Engineer: An aspartate borders a largely nonpolar surface on our target, a putative pre-16S rRNA nuclease from Verrucomicrobiota. We start with a 64-residue minibinder.

Target: MSTRVIALDFGEARIGVAGSDDLGLLAHPVETVASQPRKEALERIGGIAAARKADVVVIGLPVRADGEEGTAAEKVRQFAAALEKHLPAGAVVVFQDEFRSTVEAASMLRASGKRARHHRPIIDQAAAVVILQDYLNTRQPLPLDGCGDGF

Starting binder: QPEWDFYFEIYLRQAKEYFEKGNPSKEEKEIYLNSFLLYGRVKFGKEVEKREKEYRREFYREFQ

Structure prediction before any mutation:
Amino acid sequence: MSTRVIALDFGEARIGVAGSDDLGLLAHPVETVASQPRKEALERIGGIAAARKADVVVIGLPVRADGEEGTAAEKVRQFAAALEKHLPAGAVVVFQDEFRSTVEAASMLRASGKRARHHRPIIDQAAAVVILQDYLNTRQPLPLDGCGDGF
Amino acid sequence: QPEWDFYFEIYLRQAKEYFEKGNPSKEEKEIYLNSFLLYGRVKFGKEVEKREKEYRREFYREFQ
């Protein structure tokens, strides 16, 4: 059963949006949404979810390297709670744990890409793409996992 | 055997399935490839960076 997914990299200034293909296999960038005003941001993301017929909205949940949540994670959860009211019926929010070092690496790659002057500014939405691809990969069975496994 | 090579093989299989159904343009295929290599660089770092040209060459061979 194919599941259409979008993913969000929430930031206080901007929200990166990535989307899946129709088969739920590949992530690609979609849009960067201004986080403020918050009502307009929620409405825009709800619109993206509706237009893409998203069944799942994955939101990156920043965790420290030790697995603990901090103030950034609280802001994400507050945003997600508000977002649920703007999603199409049946769409659900799922959190994907994202270590701070992963988010920082995506940001560094975004910054080193300098200006995004291509048709699709992949670099500006790097963290959202990483979040989404991680989510999609966890749904893929790993039939070759444990080759030579004695268990 | 690097864990990344395993994910790249899965990626090629997923891309083949999607591209055959969607028939995306060359530019769209490049967006997907660049997104996946970015993912690889974030998750596996230098291993992906060292072999990026090999992965691009294999991708283009499969989907030209």

Analyst: That aspartate is the target's Asp134. Every structure and binding effect here is computed, not measured.

Engineer: Is it correct that the binder variant p.Gln14Leu/p.Ser35Pro/p.Val42Glu outperforms the start?

Analyst: No, it is predicted to underperform, with no reliable pose. Binder Val42 normally nestles among target Thr102, Ala105, Ala106 and Val130. Burying a charge there is probably costly, and proline may distort the second helix.

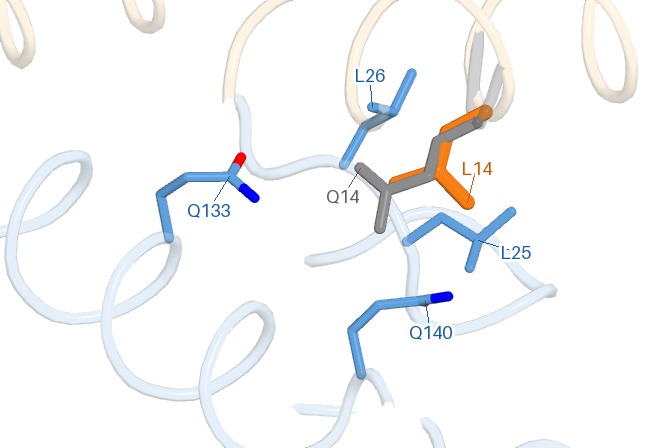
Overlay of p.Gln14Leu on the earlier pose near target Leu25, with old side chains gray, new ones orange and target residues blue. Only one of the repeated predictions is pictured each time, with dashes for its possible hydrogen bonds; a bond that most other predictions lack is treated as absent in the text.

Engineer: Does p.Phe6Tyr/p.Glu17Leu/p.Lys43His enhance affinity?

Analyst: No, predicted affinity falls and the placement is uncertain. Binder Lys43 forms a salt bridge with target Asp134, which a shorter, mostly neutral histidine is unlikely to preserve.

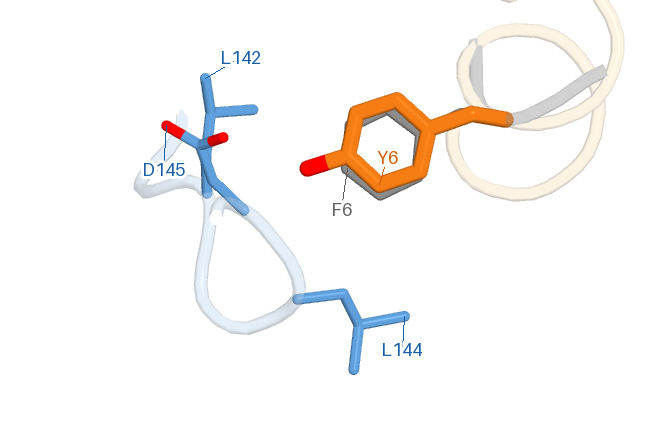
Overlay of p.Phe6Tyr on the earlier pose near target Leu142 and Leu144.

Engineer: How does binding shift, if at all, with p.Ala15Met/p.Tyr18Asn/p.Glu27His/p.Tyr39Asp?

Analyst: Downward in the prediction, without a dependable pose. Binder Tyr39 lies against target Val130 and Gln133 and hydrogen-bonds to Asp134 and Asn137. Aspartate removes the ring and may repel Asp134.

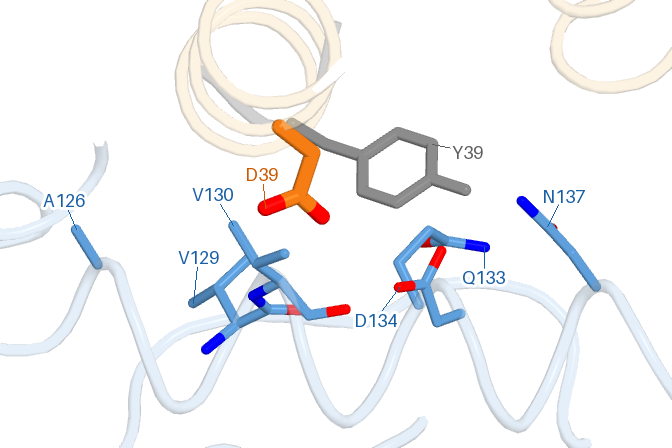
Overlay of p.Tyr39Asp on the earlier pose near target Val130 and Asp134.

Engineer: Is it fair to say p.Phe6Leu/p.Tyr11His/p.Gln14His beats the start?

Analyst: No, it is predicted to do worse. The original side chains touch target Leu142, Leu144, Leu26 and Leu25. Histidines may cover leucines poorly, but no trustworthy pose supports that guess.

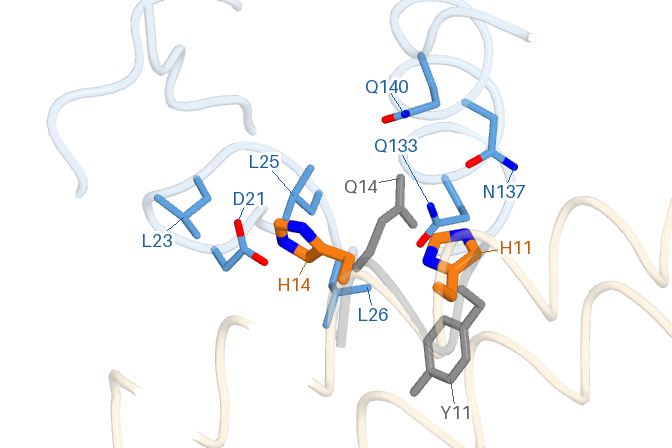
Overlay of p.Gln14His/p.Tyr11His on the earlier pose near target Leu25 and Leu26.

Engineer: Is affinity enhanced by p.Gln14Leu/p.Glu17Ser/p.Glu27Asn?

Analyst: No, expected affinity is diminished, and the pose is unresolved. Binder Glu17 rests on target Leu23 and Leu25, which serine may be too short to cover.

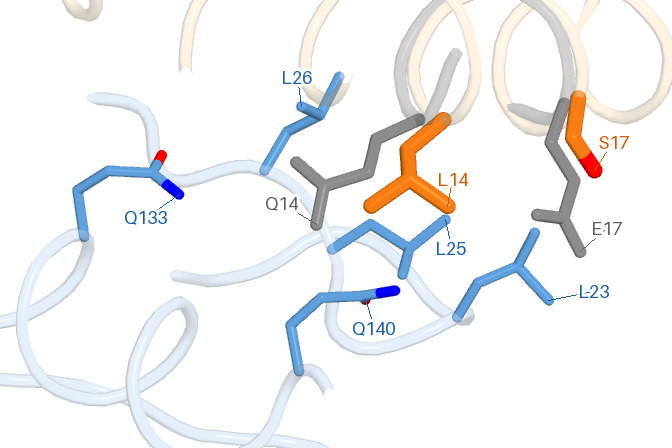
Overlay of p.Gln14Leu/p.Glu17Ser on the earlier pose near target Leu23 and Leu25.

Engineer: Which way does p.Asn23Pro/p.Glu49Asp/p.Arg56Glu move binding?

Analyst: Upward, as modelled, making this the best design so far. None of these positions steadily touches the target before or after, so their contacts don't explain it. Elsewhere, binder Tyr11, Gln14 and Lys21 gain contacts with target Gln133, Asn137 and Asp22, respectively.

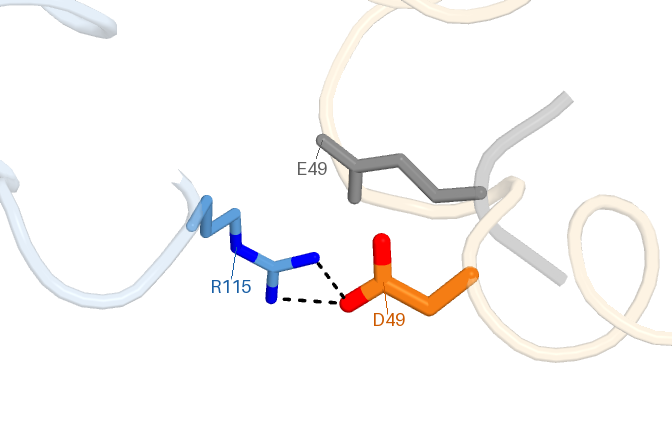
Close-up of p.Glu49Asp with target Arg115.

Engineer: Is it correct that p.Tyr11Leu/p.Gln14Lys/p.Glu17Ile outperforms that design?

Analyst: Yes, by prediction, and all three carry forward. Binder Lys14 keeps the hydrogen bond to target Asn137, adds one to Leu25's backbone, and lies along Leu25, Leu26 and Leu142. Its long carbon chain and polar tip plausibly suit that mixed surface. Binder Ile17 adds target Leu142, while binder Leu11 keeps Gln133 but loses Leu26.

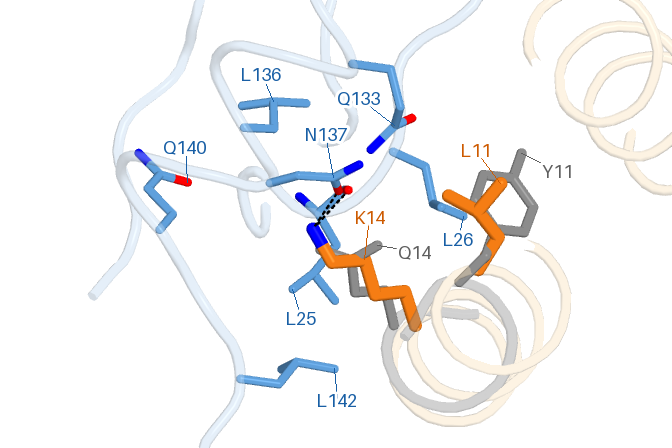
Close-up of p.Gln14Lys/p.Tyr11Leu with target Leu25, Gln133 and Asn137.

Engineer: Does p.Tyr32Gln/p.Arg41Glu/p.Arg51Lys raise affinity?

Analyst: No, computed affinity drops. Binder Gln32 retains target Leu26 but loses tyrosine's packing and hydrogen bond with His28. Binder Glu41 only grazes target Leu109 and position 51 makes no steady contact, so perhaps nothing compensates.

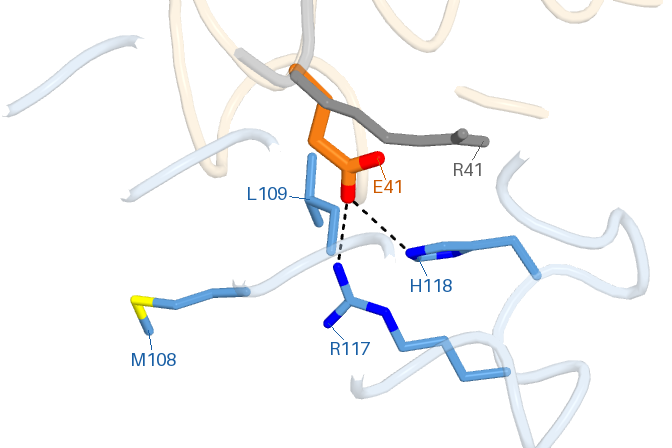
Close-up of p.Arg41Glu with target Leu109 and Arg117.

Engineer: How does binding respond to p.Tyr18Ala/p.Gly22Lys/p.Tyr32Gln/p.Arg41Glu?

Analyst: It is predicted to rise, giving a new best design so far. This time binder Gln32 hydrogen-bonds to target Ala27's backbone, and binder Glu41 meets target Leu109 and pairs with Lys114. Both substitutions appear in the previous trial, so context matters. Shrinking binder Tyr18, which leaned on target Asp21 and Leu23, may let the helices settle differently, though Lys22, without steady contacts, could contribute.

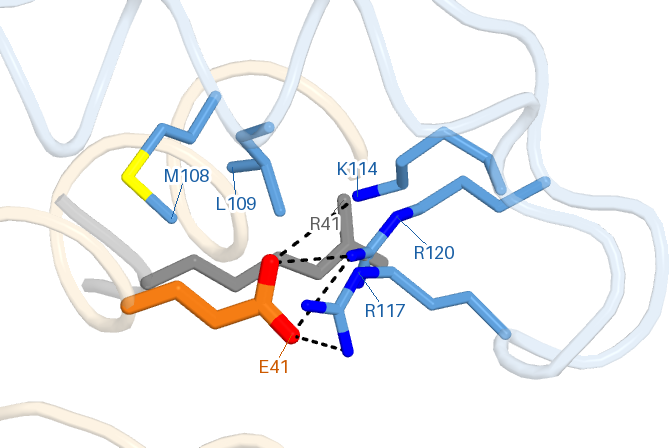
Close-up of p.Arg41Glu with target Leu109 and Lys114.

Engineer: Would it be accurate to say p.Phe19Pro/p.Gln32Asn/p.Leu37Val does better still?

Analyst: No, it is predicted to do far worse, with no credible pose. Proline may disrupt the first helix, and asparagine may not reach the backbone of target Ala27.

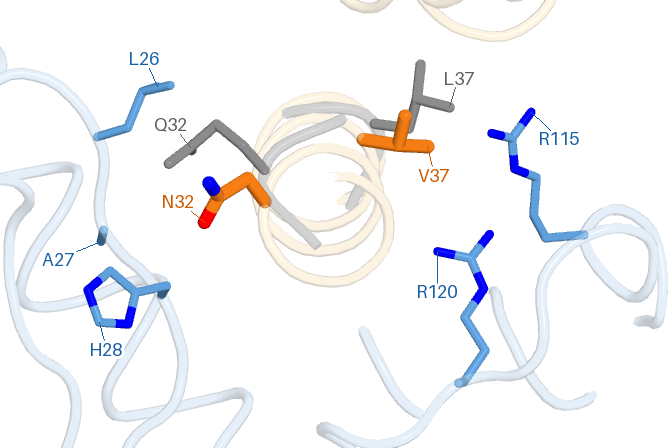
Close-up of p.Gln32Asn/p.Leu37Val with target Ala27 and Arg120.

Engineer: Does affinity improve with p.Arg13Glu/p.Lys14Glu/p.Ala15Gly?

Analyst: No, predicted affinity falls sharply, and docking is uncertain. Glutamate cannot donate hydrogen bonds as binder Lys14 does near target Asn137, and glycine may loosen the helix.

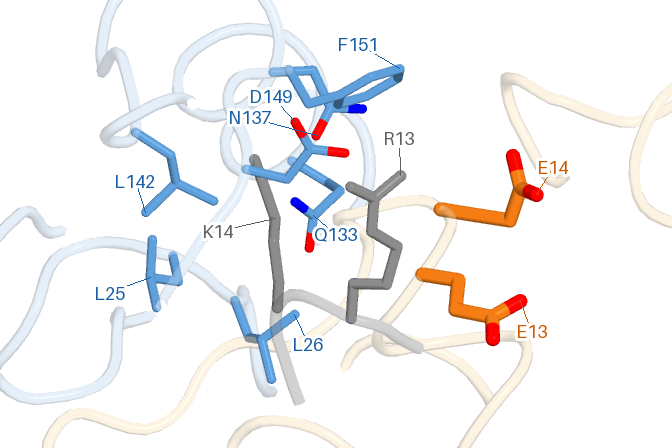
Overlay of p.Lys14Glu/p.Arg13Glu on the earlier pose near target Asn137 and Asp149.

Engineer: What shift, if any, follows p.Ile10Arg/p.Ala18Tyr/p.Glu41Arg?

Analyst: A downward one in the prediction. Binder Arg10 gains a salt bridge with target Asp149 and touches Phe151. However, binder Arg41 loses the pairing with target Lys114, and as bulky Tyr18 returns, binder Ile31 leaves target Pro29. New contacts need not bring a net gain.

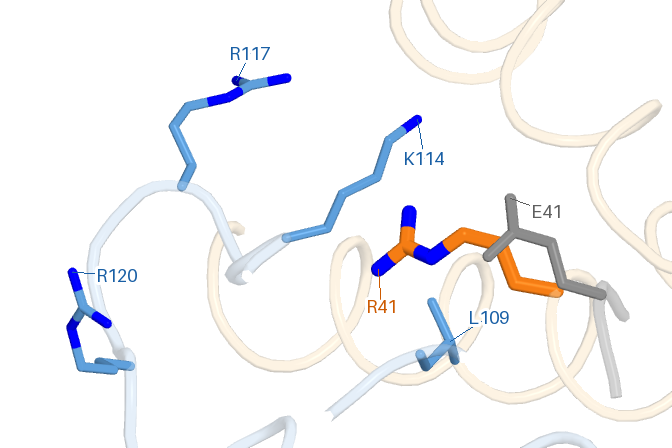
Close-up of p.Glu41Arg with target Leu109 and Lys114.

Engineer: Is it true that p.Ala18Tyr/p.Val42Ile/p.Asp49Glu outperforms the best design so far?

Analyst: No, it is predicted to underperform badly, although binder Glu49 pairs with target Lys114. Binder Ile42 trades target Ala105 for Ala126, and binder Gln32 loses its backbone hydrogen bond. Extra bulk at 18 or 42 may shift the seating.

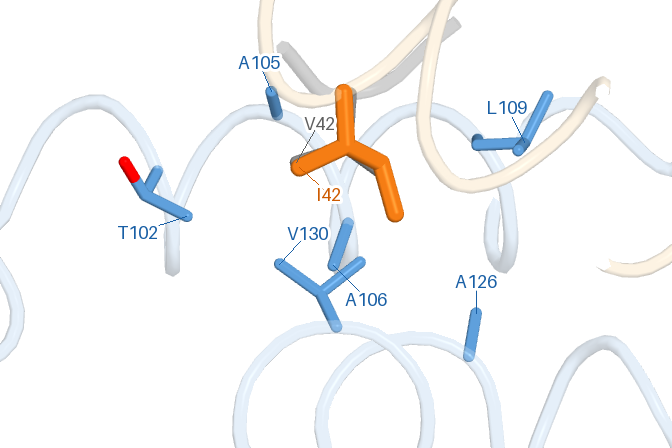
Close-up of p.Val42Ile with target Ala105, Ala126 and Val130.

Engineer: Does p.Ser35Arg/p.Leu37Ser/p.Asp49Tyr strengthen binding?

Analyst: No, modelled binding is much weaker, with no settled pose. Binder Ser35 lightly brushes target Ala27, His28, Pro29 and Val129, where arginine may lack room.

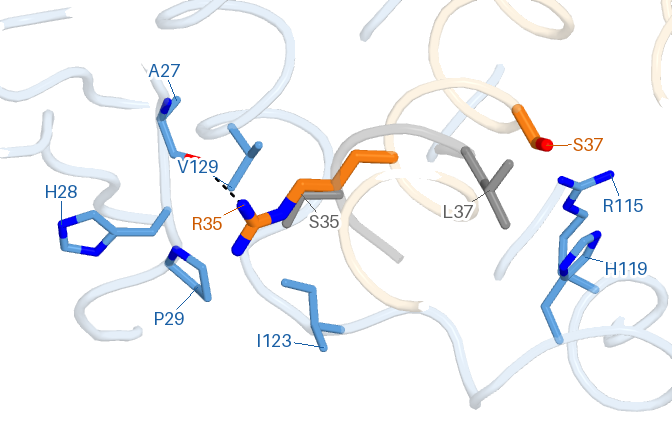
Close-up of p.Ser35Arg/p.Leu37Ser with target Pro29, Ile123 and Val129.

Engineer: Where does p.Ala15Met/p.Glu41Ala/p.Lys43Asp take binding?

Analyst: Steeply down by prediction, without a reliable pose. Both substituted charged residues lose their means of forming salt bridges, and binder Asp43 would probably repel target Asp134.

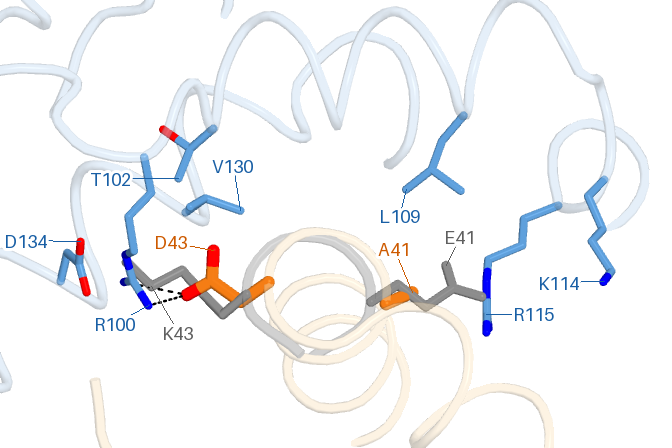
Overlay of p.Glu41Ala/p.Lys43Asp on the earlier pose near target Lys114 and Asp134.

Engineer: Is it correct that p.Tyr7Glu/p.Ile10Met/p.Glu41Tyr outperforms the best design so far?

Analyst: No, predicted performance is on par, so it isn't kept. Binder Tyr41 gives up target Lys114 but covers Ala105 and Leu109, while binder Asn34 gains a hydrogen bond to target His119. The salt bridge therefore seems replaceable.

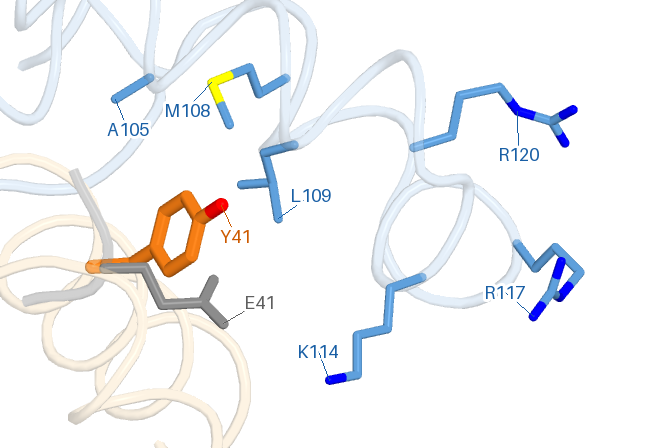
Close-up of p.Glu41Tyr with target Ala105, Leu109 and Lys114.

Engineer: Does p.Tyr7Met/p.Leu38Ile/p.Lys53Glu enhance affinity?

Analyst: Yes, predicted affinity is enhanced, and these carry forward. Binder Leu38 touched target Ala126, whereas Ile38 also reaches Leu109 and Ile123, suggesting a better nonpolar fit. Binder Met7 only skims target Asn137 and Glu53 has no steady partner, but the effects aren't separated.

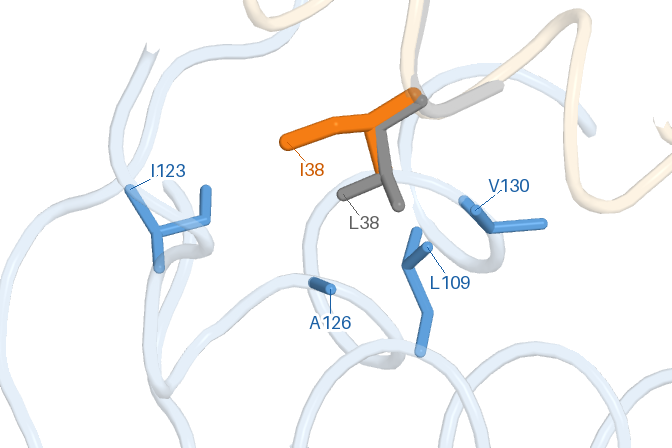
Close-up of p.Leu38Ile with target Leu109, Ile123 and Ala126.

Engineer: Which design is best overall?

Analyst: That last one, predicted to bind far better than the start, with a confidently modelled interface.

Final binder: QPEWDFMFEILLRKAKIAFEKKPPSKEEKEIQLNSFLIYGEVKFGKEVDKREEEYEREFYREFQ

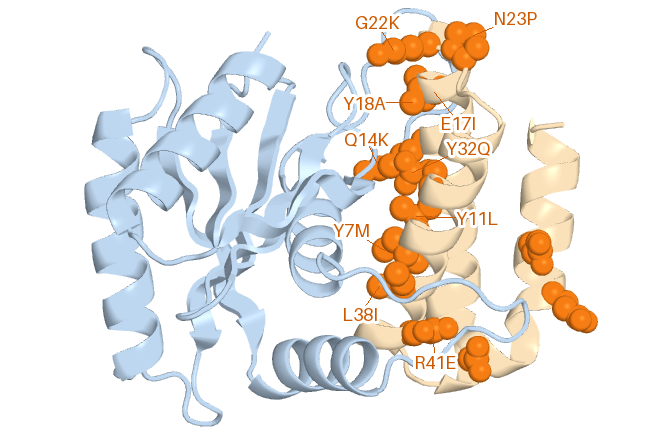
The final complex, target pale blue and binder pale orange, with side chains that differ from the start as orange spheres.

Engineer: What does this target want from a binder?

Analyst: Substitutions come in groups, so single-position preferences are inferences. On the binder's second helix, the predictions favor Ile38 and compact Val42 against the target's nonpolar helical surface, Tyr39 and positive Lys43 facing target Asp134, and Gln32 reaching target Ala27's backbone. On the first helix, they favor Lys14 and Ile17 along the target's leucines, with small Ala18. On the third, acidic Asp49, Glu52 and Glu56 complement target Lys114 and Arg120.

They disfavor acids at binder positions 14, 39, 42 and 43, extra bulk at 15, 18, 35 and 42, and proline within the contacting helices.